The target was delta-endotoxin CytB from the Fusarium sambucinum species complex.

Target sequence: MSDETATKFETVSDLPPSLAAAASQMVQYAGTCVELETDEVTKQDKRRFDWPSFKNCFDNYGGIDLAMLDYKEFTISRSEIDLSTMVQRIVESFVREFNIIGYENVTTLLRTTIEKTFTNLEEKSSNECLYFSKSAGGQGSFWEYSVHIAVPNPSSANSFHSFITTIKLEADVSDQSDWWGLTGSSRKKFSATMNGMKFEVEEGFKN

Starting nanobody (numbered sequentially): DVQLVESGGGLVQPGGSLRLSCAASESISSNVWMAWYRQGPGEQRELVAVIKSGGTTIYADSVKGRFTISRDNAKNMVYLLMSNLRPEDTAVYYCNRLRGGPWGQGTQVTVSS

Co-folded model of the target and the binder:
Amino acid sequence: MSDETATKFETVSDLPPSLAAAASQMVQYAGTCVELETDEVTKQDKRRFDWPSFKNCFDNYGGIDLAMLDYKEFTISRSEIDLSTMVQRIVESFVREFNIIGYENVTTLLRTTIEKTFTNLEEKSSNECLYFSKSAGGQGSFWEYSVHIAVPNPSSANSFHSFITTIKLEADVSDQSDWWGLTGSSRKKFSATMNGMKFEVEEGFKN
Amino acid sequence: DVQLVESGGGLVQPGGSLRLSCAASESISSNVWMAWYRQGPGEQRELVAVIKSGGTTIYADSVKGRFTISRDNAKNMVYLLMSNLRPEDTAVYYCNRLRGGPWGQGTQVTVSS
């Protein structure tokens, strides 16, 4: 159970050691809130991120040693650009929308993590933090990538900010295998939708 | 920043009731957990009640069974219905996001025996 839940989010963090246990507990709890569904073709369970169900799961948490502070959805409109440029825009959007200013090592790690993921999709396609689907209307496809971002709380040494996020990267590509071989210089008609839920988490948080 | 304006406080006898209101200056997403706090004379501000995005509520032990928090997202309002008031409930009451800030002016509740 704990191993399965740990693989549902890629973690990007820079926290003092005193907060590491609570950050691990946060990822584990968030992982228990992610539903699985059976792929009708392969008969294998695949992760499906459903934001209403995810929020309800946190509503049922009985303590106050975490608090939901914000939820945002933001988009980057379709544009013909290379992958590295789209990834940079995604990271800049997270920094701007969640005010993650002053954490350059985290944002650099986030950028490299996202780019490595999308340039290694064939190898990573079975990871529970990734979900492939065709776009509505059949004109493209997307990968949804789940990332946990954790940074210190500038107002308290005894808590941190935790962002549970999804990145849905869409391209003008029909099939899953057409995503193989992407590089940072690959140009597609990319668009992105990001969702993020911001929490404050206390040092002593334990699920 | 969202500004929050508390109202509905006043002077009430022990055993009485009051309904506090909190108006937000901008729309507050239904996803944000909201809370009421209070600060008595010479005391630290303490959490009184929480309402989560799905309507789940949490109360401080000292007010459980007597206070009810609610929200009306269409009107951008949060409420605290206080019943069976006691002198120790005397405080300035504030609403905010759970673990948010900045704080508004609050609304004074005085329960005089």

All structures and effects on binding were computed from a model of the complex, not measured.

## Mutant 1: S53Y and T56I

In the nanobody's CDR2, Ser53 and Thr56 both hydrogen-bonded to target Asp59. Predicted binding was improved, and this mutant became the reference. Tyr53 kept a backbone bond to Asp59 and packed against target Lys55 and Asn56. Ile56 packed against Asp59, which gained bonds from binder Trp33 and Lys52. Fuller coverage of this helix probably helped, though neither mutation was isolated.

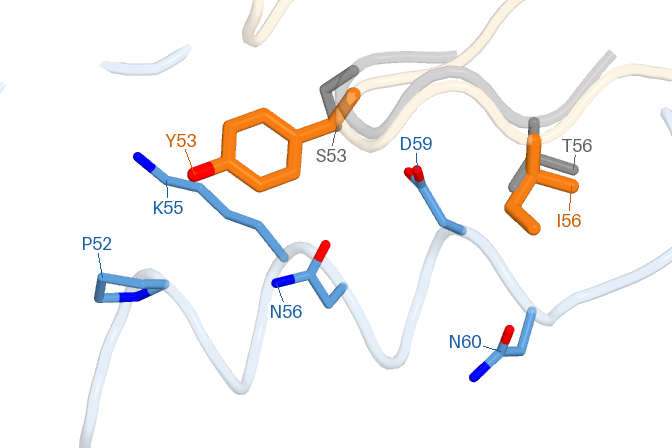
S53Y and T56I near target Lys55, Asn56 and Asp59, with old side chains gray, new ones orange and target residues blue. Here and below, any dashes link polar atoms that lie close in one sampled model; only those that persist from model to model count as bonds in the text.

## Mutant 2: W33G and Y53F

CDR1 Trp33 lay against target Phe58, Leu66, Ala67 and Met68 and bonded to Asp59, while binder Tyr53 covered the target helix. Predicted affinity was much lower, with no reliable binding geometry. Removing the large indole was the likelier cause, since phenylalanine retains tyrosine's ring.

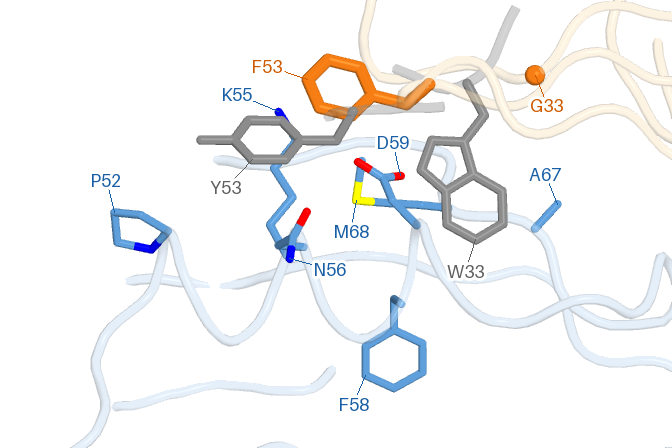
W33G and Y53F near target Lys55, Phe58, Asp59 and Met68.

## Mutant 3: W33Y and L98F

Binder Trp33 covered the nonpolar patch, and CDR3 Leu98 touched target Ala67. The pair was computed to be strongly unfavorable, and the complex could not be modelled with confidence. Either ring may have fitted poorly around Ala67.

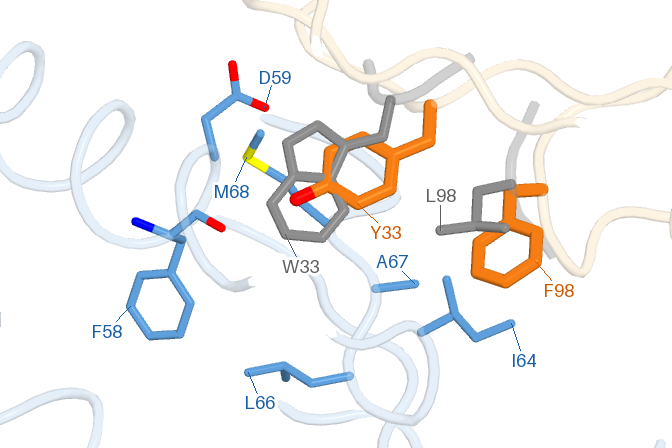
W33Y and L98F near target Phe58, Leu66, Ala67 and Met68.

## Mutant 4: Y53S and I58V

Binder Tyr53 rested on target Lys55 and Asn56, while CDR2 Ile58 only grazed the Gly62–Ile64 loop. Predicted binding was sharply reduced, and the placement became uncertain. Lost ring packing may have contributed, but the starting design had accommodated Ser53, so that explanation was incomplete.

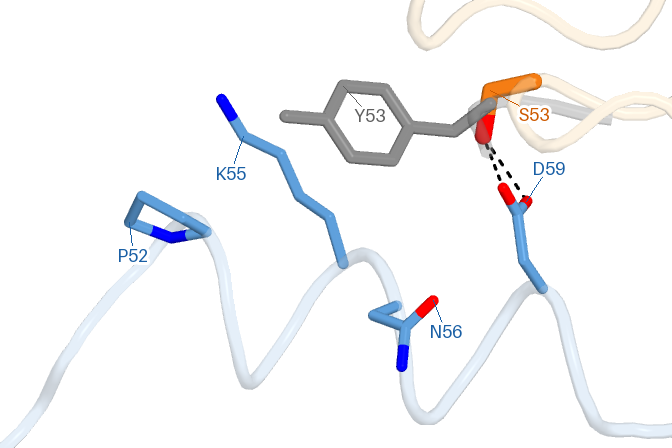
Y53S near target Lys55, Asn56 and Asp59.

## Mutant 5: N31Y and G55S

CDR1 Asn31 hydrogen-bonded to target Lys55 and packed against Tyr71; CDR2 Gly55 scarcely reached target Asp59. These mutations were expected to reduce affinity greatly, and no dependable arrangement emerged. Tyrosine may have been too bulky, or the turn may have needed glycine's flexibility.

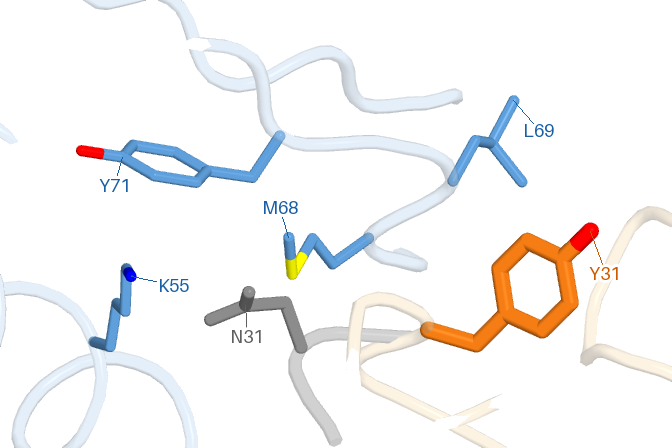
N31Y near target Lys55, Met68 and Tyr71, overlaid on the reference pose.

## Mutant 6: G54Y and L98I

The backbone of binder Gly54 bonded to target Asp59, and binder Leu98 contacted target Ala67. Predicted affinity was far lower, without a credible docking position. Tyrosine could have distorted the CDR2 turn, although an effect of isoleucine's branching could not be excluded.

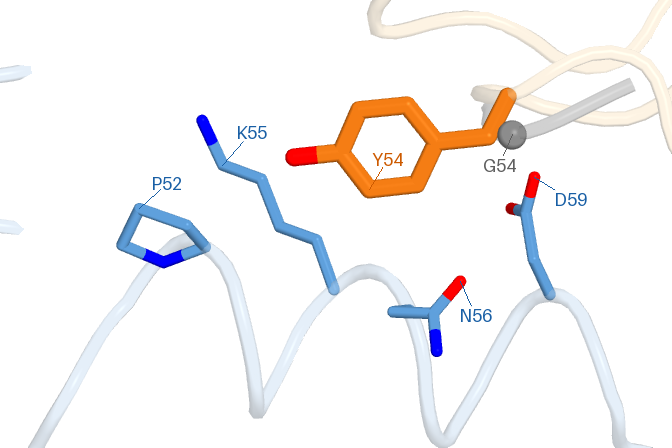
G54Y near target Asn56 and Asp59.

## Mutant 7: G101L

CDR3 Gly101 had no persistent target contact. Predicted binding was essentially unchanged, and the reference was retained. Leu101 also stayed clear of the target, probably explaining the tolerance, although binder Arg99 lost its packing against target Ala67.

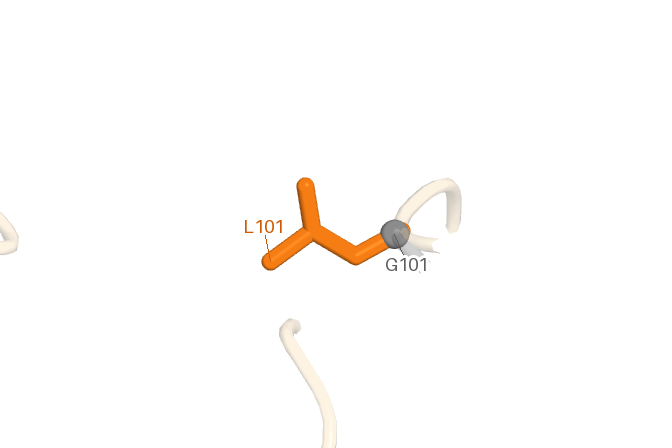
G101L, with no target residue close enough to draw.

## Mutant 8: N31D and G54N

Binder Asn31 and Gly54 hydrogen-bonded to target Lys55 and Asp59, respectively. The combination was computed to be highly unfavorable. Yet Asp31 formed a salt bridge with Lys55, and Asn54 kept the backbone bond while adding one to target Asn56. These contacts did not explain the result; turn strain or the cost of burying polar groups was possible.

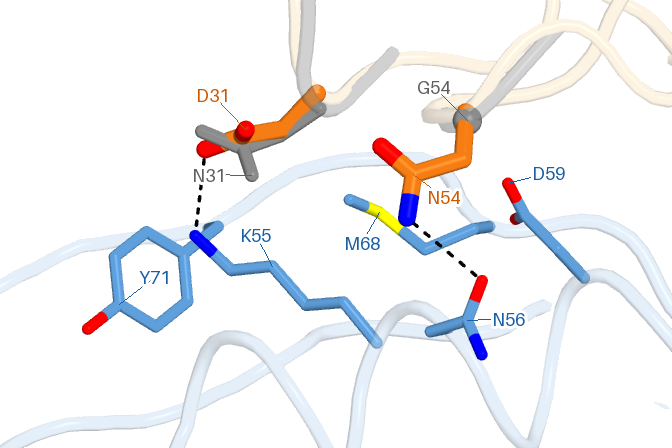
N31D and G54N near target Lys55, Asn56 and Asp59.

## Mutant 9: Y53D and R99K

Binder Tyr53 packed on the target helix, and CDR3 Arg99 formed salt bridges with target Glu200 and Glu202. Predicted affinity was lower. Asp53 paired with target Lys55 but sat near the like-charged Asp59, which lost its bond to binder Gly54. Lys99 bonded to the target Ile64 backbone but bridged only Glu202. Either repulsion or reduced charge pairing could have been responsible.

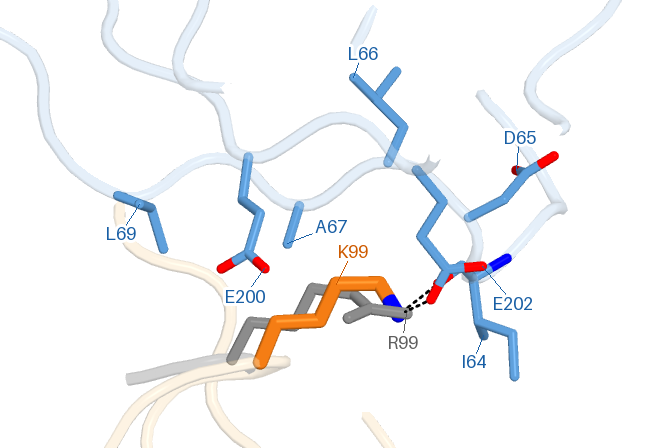
R99K near target Ile64, Glu200 and Glu202.

## Mutant 10: W33R and Y53G

Binder Trp33 and Tyr53 supplied aromatic packing on either side of target Asp59. Replacing both was expected to reduce affinity severely, and the model found no convincing complex. Arginine probably suited the nonpolar patch poorly, while glycine left nothing to cover the helix.

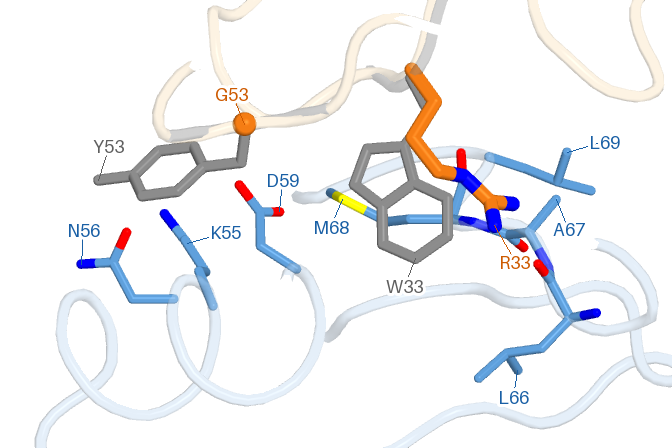
W33R and Y53G near target Lys55, Asp59 and Met68, overlaid on the reference pose.

## Mutant 11: L98H

Binder Leu98 packed against target Ala67. With histidine there, predicted binding was reduced. His98 contacted target Leu69 instead, and binder Ile58 gained contact with target Gly62. In this sequence context, the new packing apparently did not compensate for leaving Ala67.

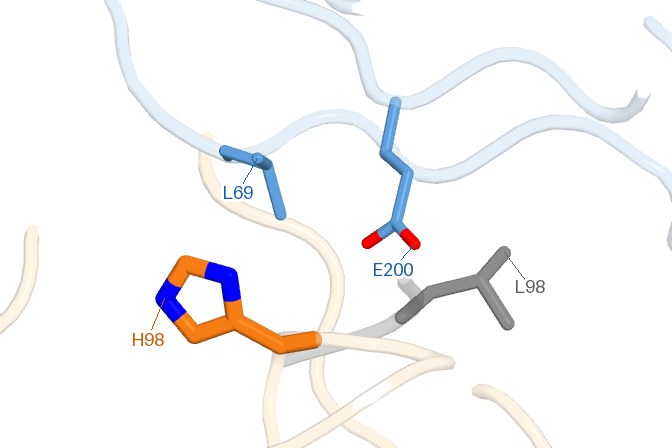
L98H near target Leu69 and Glu200, with the reference overlaid on the new pose.

## Mutant 12: I58T

Binder Ile58 made only glancing contact with target Gly62, Gly63 and Ile64. The mutation was computed to be about neutral and was not carried forward. Thr58 had no lasting target contact, suggesting that this peripheral packing mattered little.

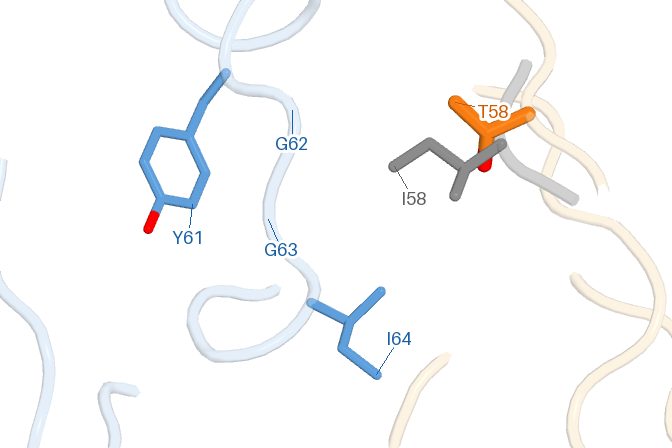
I58T near target Gly62, Gly63 and Ile64.

## Mutant 13: W33Y

Binder Trp33 spanned target Phe58 and Leu66–Met68 while bonding to Asp59. Tyrosine alone was computed to be strongly unfavorable, leaving the binding mode unresolved. A smaller ring probably could not reproduce both the indole's packing and its hydrogen bond. This mutation could also have accounted for mutant 3.

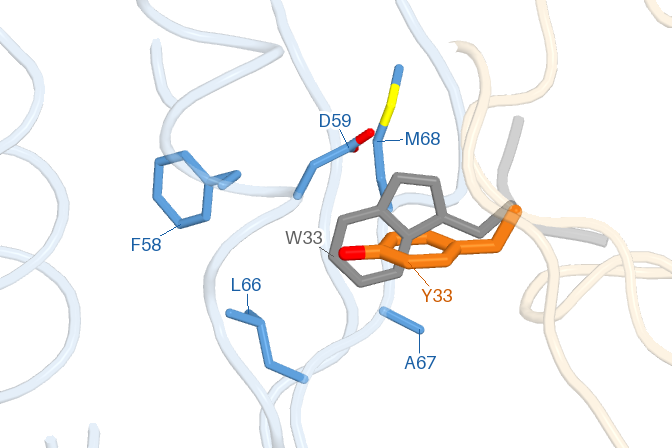
W33Y near target Phe58, Asp59 and Met68, overlaid on the reference pose.

## Mutant 14: K52M and L98F

CDR2 Lys52 hydrogen-bonded to the backbones of target Asp59 and Tyr61, and binder Leu98 touched target Ala67. Predicted affinity was much lower, with no trustworthy placement. Methionine lacks the amine needed for those bonds, but Phe98 may also have contributed.

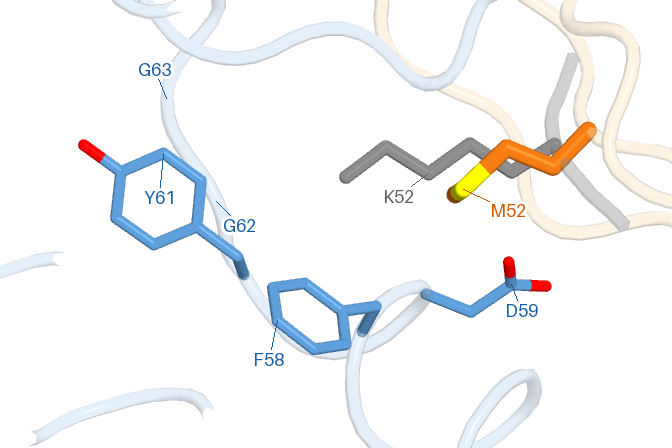
K52M near target Asp59 and Tyr61, overlaid on the reference pose.

## Mutant 15: N31F and Y53H

Binder Asn31 and Tyr53 both contacted target Lys55. Predicted binding was greatly reduced, and the nanobody's position was poorly defined. Phenylalanine could not preserve the side-chain hydrogen bond and may have crowded the site, while histidine offered less packing surface than tyrosine.

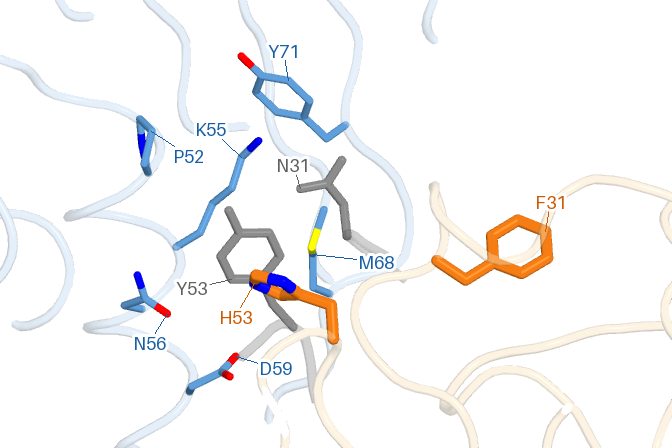
N31F and Y53H near target Lys55, Asn56 and Tyr71, overlaid on the reference pose.

## Mutant 16: K52F

Binder Lys52 bonded to the target backbone at Asp59 and Tyr61, where the helix ended. This single mutation was expected to reduce affinity sharply, and no well-defined complex resulted. As with methionine, a nonpolar side chain presumably left the backbone carbonyls there unsatisfied.

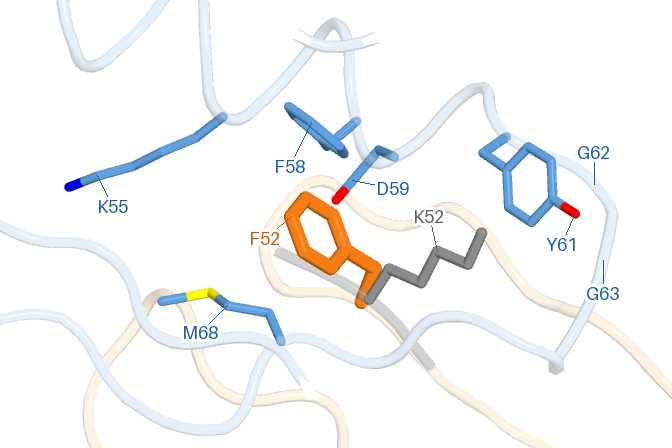
K52F near target Asp59, Tyr61 and Gly62, overlaid on the reference pose.

## Mutant 17: N31S

Binder Asn31 bonded to target Lys55 and packed against Lys55 and Tyr71. Predicted affinity was higher with serine, making this mutant the new reference. Ser31 preserved those interactions and also touched target Met68. A small, neutral polar group probably fitted more easily, consistent with the unfavorable predictions for the double mutants carrying aromatics or aspartate here.

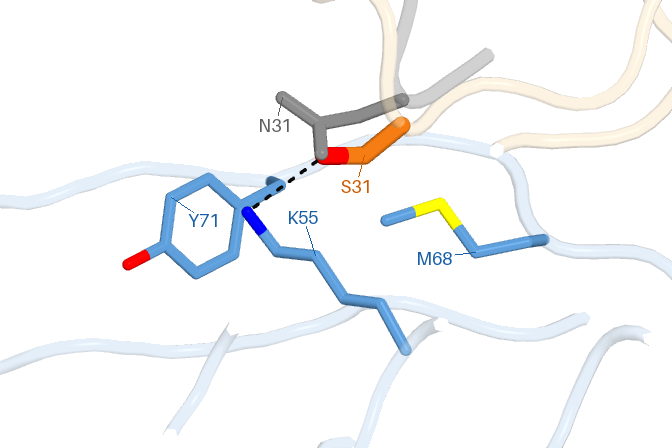
N31S near target Lys55, Met68 and Tyr71.

## Mutant 18: L98H and G100S

In CDR3, Leu98 contacted target Ala67, and Gly100 just brushed target Leu69. Together the mutations were expected to enhance affinity, and both were kept. His98 packed against Leu69, while Ser100 hydrogen-bonded to target Asn153 and Glu200. Binder Arg99 exchanged its Glu200 salt bridge for a backbone bond and also bonded to the target Ile64 backbone. Because L98H alone had been unfavorable, Ser100's bonds plausibly drove the gain, although G100S was never isolated and Ser31 was now present.

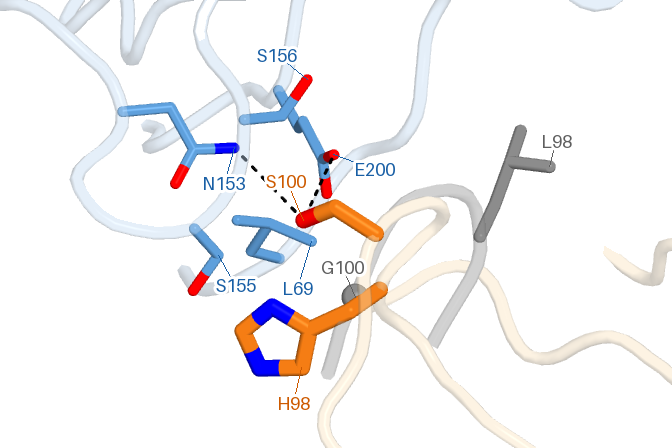
L98H and G100S near target Leu69, Asn153 and Glu200, with the previous reference overlaid on the new pose.

## Final design and target preferences

Mutant 18 was the best design overall, combining N31S, S53Y, T56I, L98H and G100S. Its interface was modelled with confidence, and its predicted binding was greatly improved over the start.

Final nanobody: DVQLVESGGGLVQPGGSLRLSCAASESISSSVWMAWYRQGPGEQRELVAVIKYGGITIYADSVKGRFTISRDNAKNMVYLLMSNLRPEDTAVYYCNRHRSGPWGQGTQVTVSS

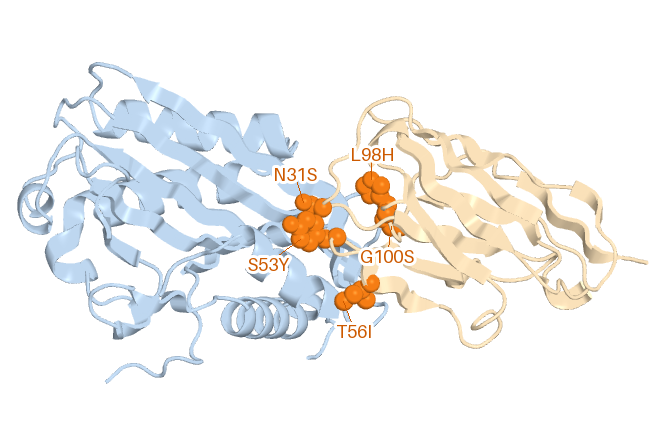
The final complex, with the target pale blue, the nanobody pale orange and mutated side chains as orange spheres.

The predictions favored tryptophan at binder position 33, covering target Phe58 and Leu66–Met68, and lysine at 52, bonding to the target backbone at the helix end. Around target Lys55–Asp59, they favored a small polar serine at binder position 31, tyrosine at 53, glycine at 54 and isoleucine at 56. In CDR3, they favored Arg99 paired with target Glu202 and Ser100 bonding to target Asn153 and Glu200, with His98 favorable only in the design that also carried Ser31 and Ser100.

The clearest changes to avoid were replacing binder Trp33, even with tyrosine, and making position 52 nonpolar. Evidence from double mutants, which was less direct, also argued against aromatics at 31, acids at 31 or 53, and replacing Gly54 or Gly55. The single mutations at peripheral positions 58 and 101 offered no predicted gain.